# Fitting a minibinder to the loops and helices of an SRPBCC protein

How does a binder grip a surface made largely of loops, where glycine, alanine and proline lie among charged side chains? This is the problem posed by a site on an SRPBCC domain-containing protein from Actinomycetes. All structures and binding effects described here are computed predictions, and none has been measured.

Target sequence: MIEIGSRARTLPAPPHVVWESLAEPRRPGARPWLRLLADEVEPRVLTAEKPGQAVWSSLWPSRPEDQIHFALTASRDGGTLLRFTLLTPGEAPDQSKTGHLRRRLNQLLFADLRYSYGQ

Starting minibinder, 68 residues: SNRPLTNDELWDYMAELYREARRELRKAGKRVNYASFWAIYEEGREKGLSRRQVRRKFRAWLRRSLAQ

Modelled complex:
């Protein structure tokens, strides 16, 4: 698979909490955070290994074979360093499309998800 | 009331308590330890703690954090 983009930021929750959000983003009792656009689709959780790893199917119908890989490690403040990596088995998109896909993941993970932890 | 919180209520209350923790620890030049803070949530979920019991555990946690 070819890497389209990757980014890591810290989140104010420990890895097992962040992992649960990624493994079950719609779980009952959780604060809603996964706000998809009209042209996006619900991801399927393809693999999940608590607390350090999860893999989603693509959010984008135009790129149905892309995958989003998550790596979670503990940070010194008891939070999580979350890295997403967007991968494709096919051709990488052009630079404009790549930018859009990264921007959407940044919004979902490093804004919406972060906010769900009581910003 | 001393009734157990639902998971939704516990999550909402922990978010409120997190904001208080950030405010109070920032005043003292200290930072939240997210692992020990979230341990309160885990206990509340596992044991079915009431709002009052969660608040008590939070106050003890905050006192320890301010004394670090």
């Amino acid at each position: 698979m070819i890497e389209i983009g990757s980014r890591a930021r810290t989140l104010p929750a420990p890895p097992h909490v962040v992992w649960e959000s990624l493994a079950e983003p719609r779980r009952p009792g959780a604060r809603p955070w996964l706000r998809l656009l009209a042209d996006e689709v619900e991801p399927r959780v393809l693999t999940a290994e608590k607390p350090g790893q999860a893999v989603w199917s693509s959010l984008w119908p135009s790129r149905p074979e892309d995958q989003i890989h998550f790596a979670l490690t503990a940070s010194r403040d008891g939070g999580t360093l979350l890295r997403f990596t967007l991968l494709t088995p096919g051709e990488a998109p052009d630079q404009s499309k790549t930018g859009h896909l990264r921007r959407r993941l940044n919004q979902l993970l490093f804004a919406d998800l972060r906010y769900s932890y009581g910003q | 009331s001393n009734r157990p919180l639902t998971n939704d209520e516990l999550w909402d209350y922990m978010a409120e308590l997190y904001r208080e923790a950030r405010r109070e620890l920032r005043k003292a030049g200290k930072r939240v330890n997210y692992a020990s803070f979230w341990a309160i949530y885990e206990e509340g979920r596992e044991k079915g703690l009431s709002r009052r019991q969660v608040r008590r555990k939070f106050r003890a946690w905050l006192r320890r954090s301010l004394a670090q």

Each design makes a mutation in the binder and is compared with the best design so far, initially the starting sequence.

## Helix 2 and the loop before it

Binder W38, in helix 2, lies against target A13, P14, V17 and Y117 and hydrogen-bonds to the P12 backbone. What's the verdict on W38->E?

Unfavourable, with far weaker predicted binding. No reliable bound arrangement emerges, probably because a small, charged side chain cannot replace a broad ring on this largely nonpolar patch.

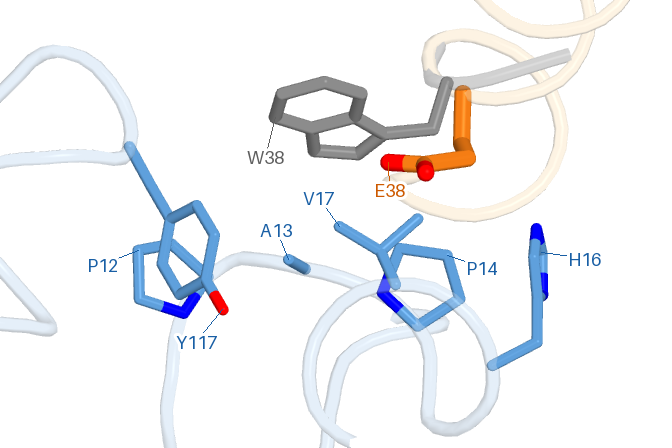
W38->E overlaid on the earlier pose, with the old side chain gray, the new one orange and target residues, including P12, P14, V17 and Y117, blue. In every panel, a dashed line is a polar contact in that particular model; the text counts only contacts that most of the models share.

Binder N33, in a loop, only grazes target D77 and G78. Gain, loss or no change from N33->K?

A large predicted loss. The binder cannot be placed with confidence, a result that such slight contacts do not explain.

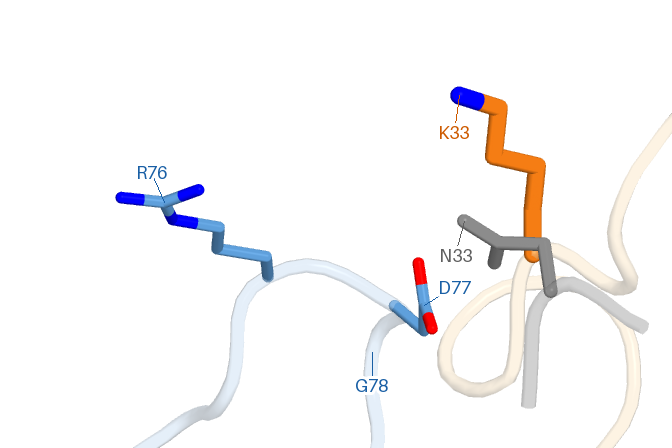
N33->K near target R76, D77 and G78.

## Both helices and the connecting loop

Binder A15, in helix 1, scarcely reaches target R31 and G118. Is the A15->V variant a poorer binder than the best design so far?

No, it is predicted to be far better, and V15 is carried forward. Valine rests against target Y117, suggesting that its extra methyl groups fill space that alanine leaves empty. Binder E42 also settles against target H16.

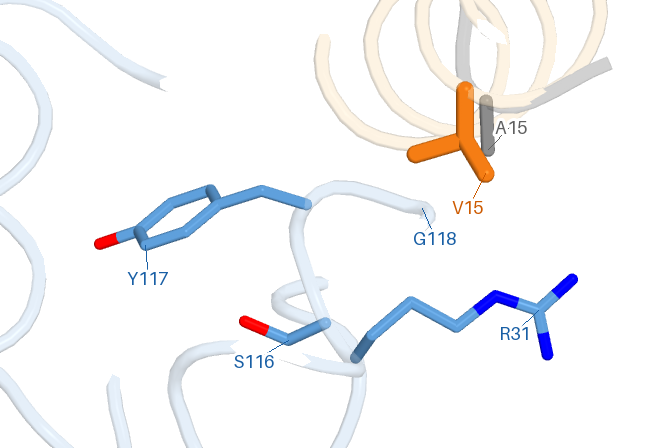
A15->V beside target R31, Y117 and G118.

With V15 in place, does N33->S, at the binder's glancing contact with target D77 and G78, reduce affinity?

Yes, predicted affinity falls sharply, and no convincing complex forms. Since even a small polar replacement fares badly, asparagine may help shape the binder's turn into helix 2.

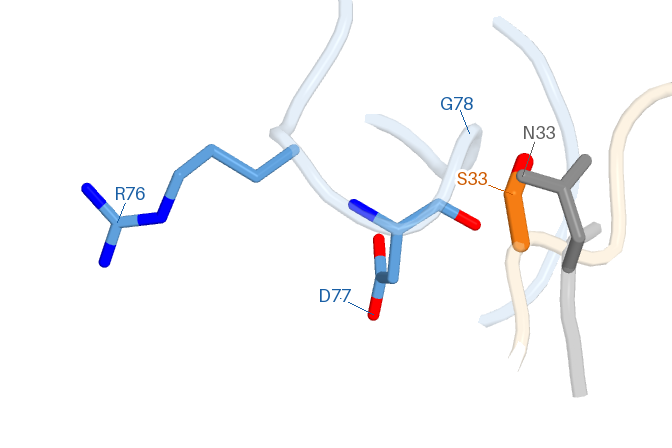
N33->S overlaid on the earlier pose, near target R76, D77 and G78.

Binder N33 still only brushes target D77 and G78. Does N33->K weaken binding in the V15 background?

Yes, modelled binding is far weaker. Lysine hardly reaches target D77, and although binder Y18 gains contact with target P12, binder A35 loses its packing and backbone hydrogen bond with target G78. This fits a role for N33 in positioning its neighbours.

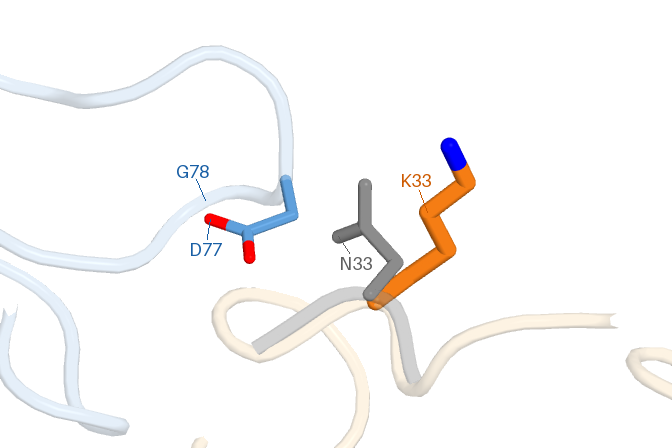
N33->K beside target D77 and G78.

Binder E42 touches and hydrogen-bonds to target H16, close to the like charge of target E20. What's the verdict on E42->K?

Unfavourable, with weaker predicted binding. Lysine still touches H16 but loses the hydrogen bond. That loss may outweigh both the relief of repulsion and a new hydrogen bond from binder Y41 to target E20.

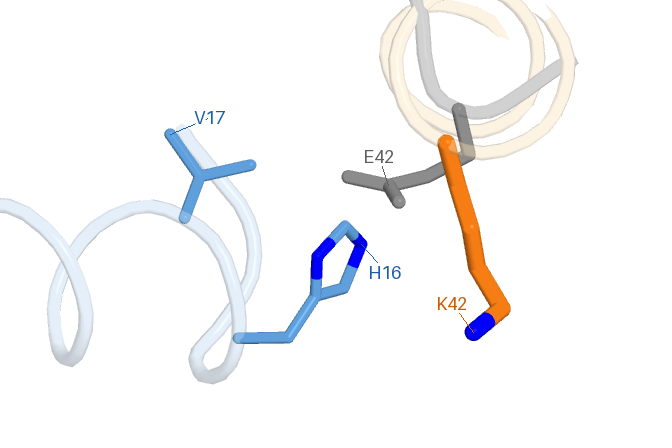
E42->K beside target H16 and V17.

## Helix 1 near target R31

Binder W11 lies against target V17 and Y117 and hydrogen-bonds to the S116 backbone. Gain, loss or no change from W11->E?

A large computed loss, with no dependable bound pose. Glutamate probably gives up nonpolar packing while putting a charge where water has limited access.

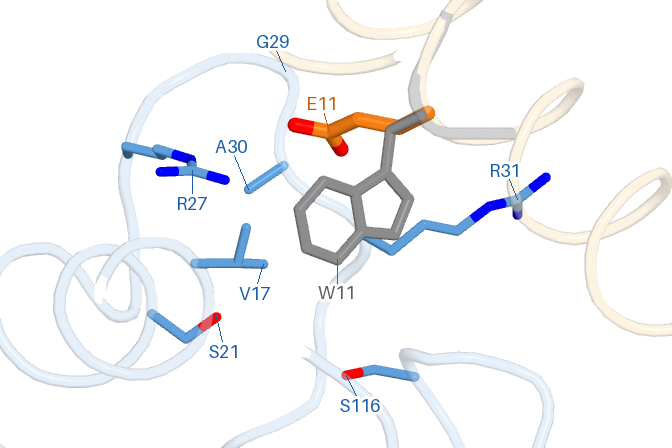
W11->E overlaid on the earlier pose, near target V17, R31 and S116.

Binder D12 rests against target R31 and forms a salt bridge with it. Is the D12->L variant a poorer binder than the best design so far?

No, it is predicted to be about equivalent, and D12 stays. Leucine makes no lasting target contact, while binder W11 gains one with target A30. The salt bridge seems to add little, as is common where water competes for the charges.

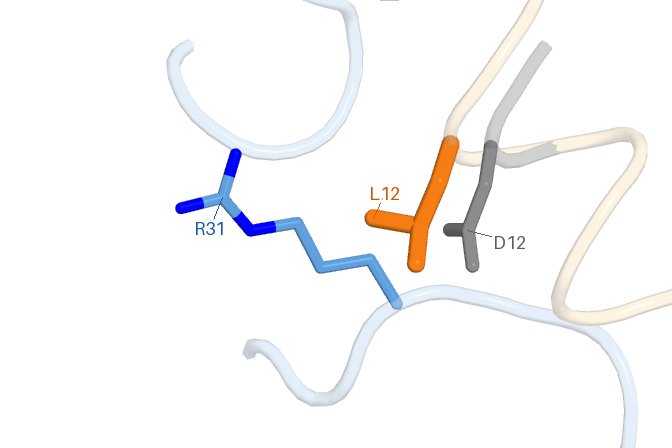
D12->L beside target R31.

Binder W11 retains its contacts with target V17, Y117 and the S116 backbone. Does W11->F reduce affinity?

No, it raises predicted affinity greatly, and F11 is carried forward. Phenylalanine sits against target R31 and Y117, binder V15 gains contact with R31, and binder Y41 meets target V17. The smaller ring may let the helices seat better. That apparently outweighs the loss of hydrogen bonds to target S116 and between binder A35 and target G78, and the approach of binder R19 to the like-charged target R31.

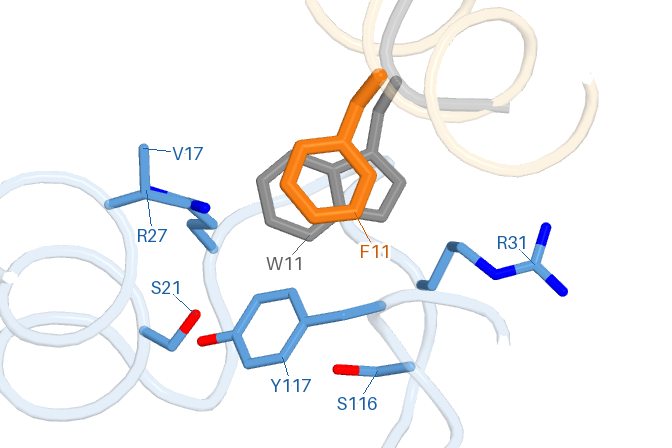
W11->F among target V17, R31, S116 and Y117.

Alongside F11, binder D12 still pairs with target R31. Does D12->Q weaken binding?

No, predicted binding looks about the same, and D12 stays. Glutamine finds no steady partner, and binder V15 loses contact with target R31. Again the salt bridge appears dispensable.

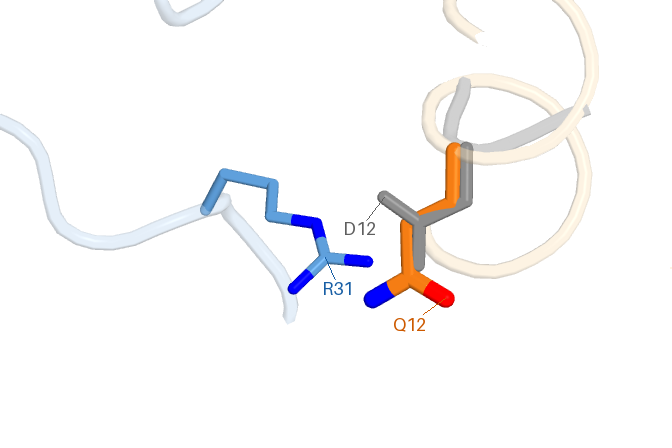
D12->Q beside target R31.

## Around target P12, D77 and Q119

Binder Y34 covers target P12, D77, G78 and G79, and its backbone hydrogen-bonds to that of D77. What's the verdict on Y34->E?

Unfavourable: predicted binding is far weaker, and the binder's placement is uncertain. Lost ring packing and repulsion from target D77 are both plausible causes.

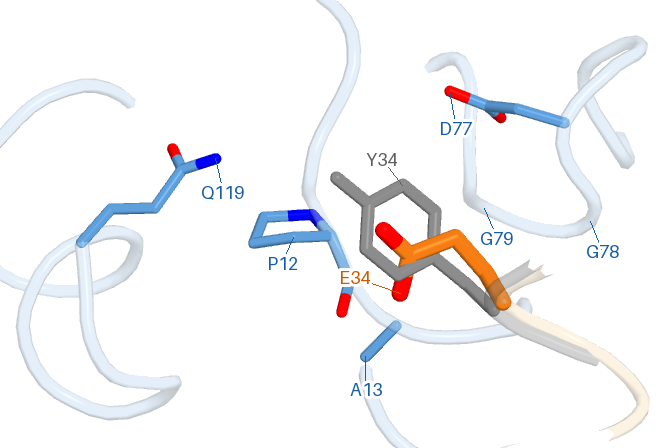
Y34->E overlaid on the earlier pose, near target P12, D77, G78 and G79.

Gain, loss or no change from Y34->R, at the same contact with target P12 and D77 to G79?

A large predicted loss. Arginine keeps the packing partners and forms a salt bridge with D77, but the backbone hydrogen bond disappears. Binder A35 and Y18 also lose packing against target G78 and Q119, respectively. Accommodating the charged group may disturb the close fit.

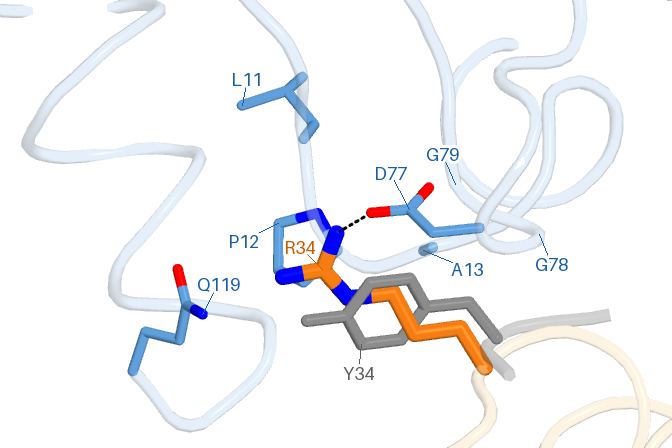
Y34->R among target P12, D77, G78, G79 and Q119.

Binder Y18 touches target G118 and Q119 and hydrogen-bonds to the latter. Is the Y18->N variant a poorer binder than the best design so far?

No, it is modelled as roughly equivalent, and Y18 stays. Asparagine hydrogen-bonds to the backbones of target P12 and Y117, while binder R22 reaches target Q119. These contacts may compensate for the missing ring.

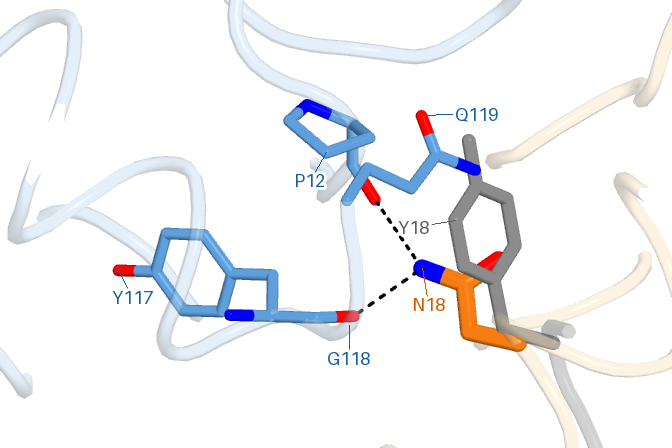
Y18->N among target P12, Y117, G118 and Q119.

Binder Y34 still lies across target P12 and D77 to G79. Does Y34->K reduce affinity?

Yes, predicted affinity drops. Lysine keeps those contacts and the backbone hydrogen bond and adds a salt bridge to D77. However, binder A35 loses its packing against target G78, and binder Y18 its hydrogen bond to target Q119. The preserved backbone bond may explain why lysine costs less than arginine.

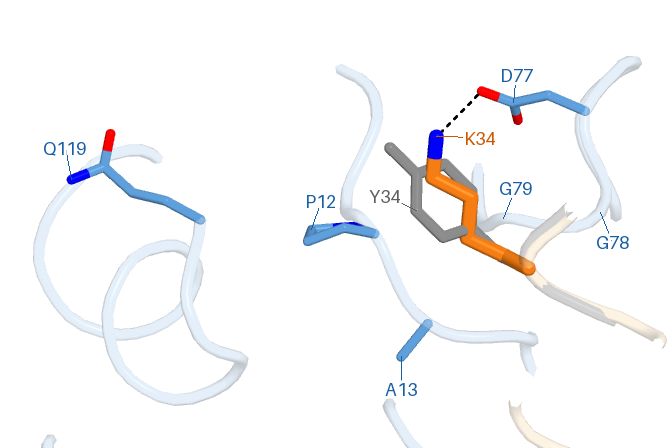
Y34->K among target P12, D77, G78, G79 and Q119.

## Along the target's loops

Binder D8 touches target G29 and hydrogen-bonds to the A30 backbone. Does D8->L weaken binding?

No, it strengthens predicted binding, and L8 is carried forward. Leucine lies against both G29 and A30, while binder N7 meets target G29 and binder F11 meets target A30. Nonpolar coverage of these small residues seems worth more than the hydrogen bond.

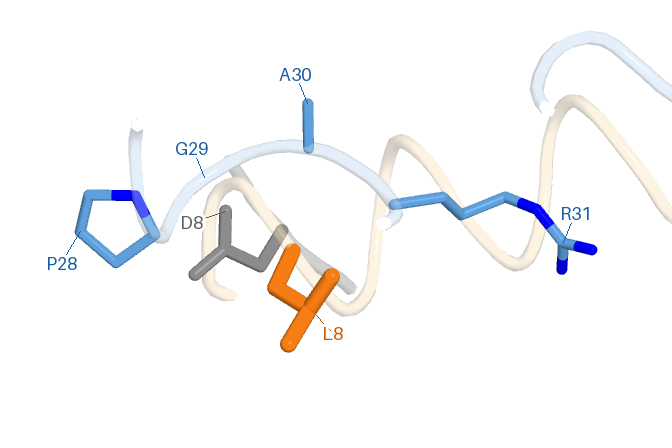
D8->L beside target P28, G29, A30 and R31.

With L8 in place, binder Y18 keeps its contacts with target G118 and Q119. What's the verdict on Y18->N here?

Neutral. Predicted binding is essentially unchanged, and Y18 stays. Asparagine again bonds to the target's P12 and Y117 backbones, suggesting a similar trade of contacts. Binder R19 gains packing against target G118, while binder Y34 loses it at target G78.

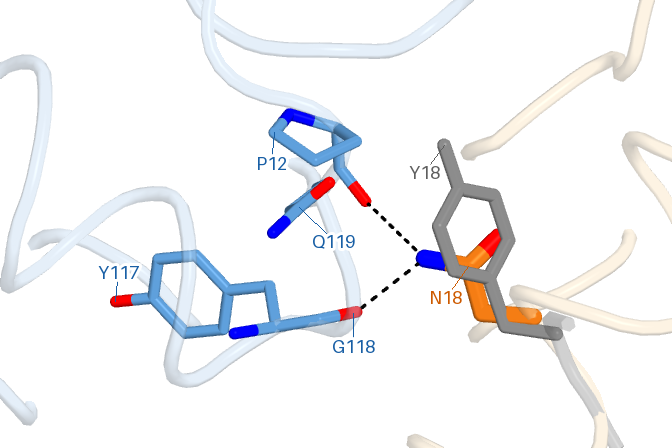
Y18->N near target P12, Y117, G118 and Q119.

Binder Y34 spans target P12 and D77 to G79, with a backbone bond to D77. Gain, loss or no change from Y34->L?

No appreciable change is predicted, and Y34 stays. Leucine preserves those contacts. Binder Y18 trades its bond to target Q119 for contact with target P12, and binder A35 loses packing against target G78. As lysine shares those losses yet fares worse, uncharged bulk is probably what matters here.

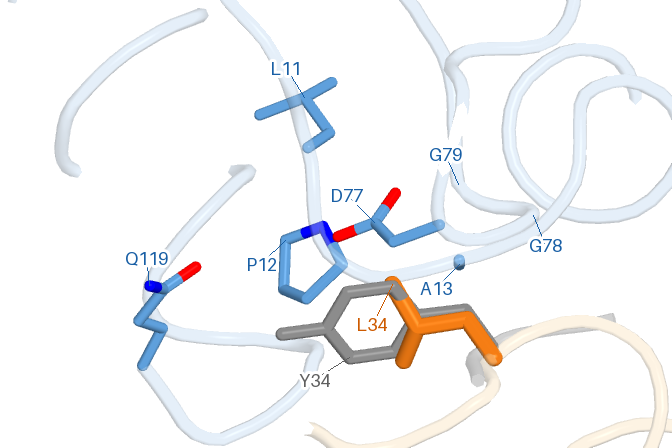
Y34->L among target P12, D77, G78, G79 and Q119.

## The whole interface

The best design overall carries D8->L + W11->F + A15->V. It is predicted to bind far better than the start, with a confidently modelled interface.

Final sequence: SNRPLTNLELFDYMVELYREARRELRKAGKRVNYASFWAIYEEGREKGLSRRQVRRKFRAWLRRSLAQ

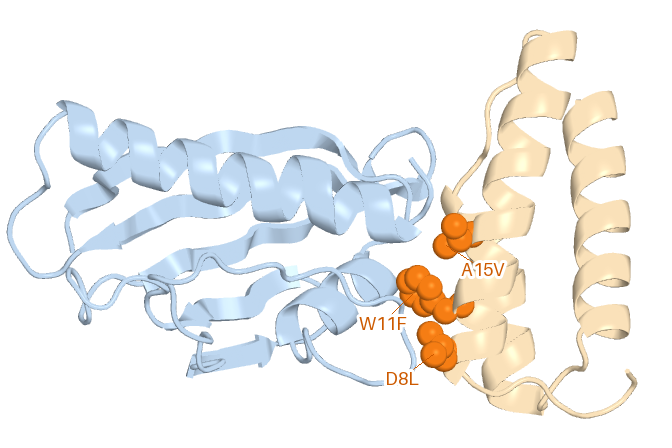
The final complex, with the target pale blue, the binder pale orange and the side chains that differ from the start as orange spheres.

On binder helix 1, the predictions favor well-fitted nonpolar side chains: leucine at 8 against target G29 and A30, and phenylalanine at 11 and valine at 15 against target R31 and Y117. Binder position 12 tolerates losing its salt bridge, and 18 accepts tyrosine or asparagine.

On helix 2, they favor tryptophan at 38 over target P14, V17 and Y117, tyrosine or leucine at 34 against target P12 and D77 to G79, and glutamate at 42 bonded to target H16. They argue against replacing binder N33 despite its slight contact, placing glutamate at 11 or 38, reversing the charge at 42, or putting either charge at 34, even when a salt bridge results.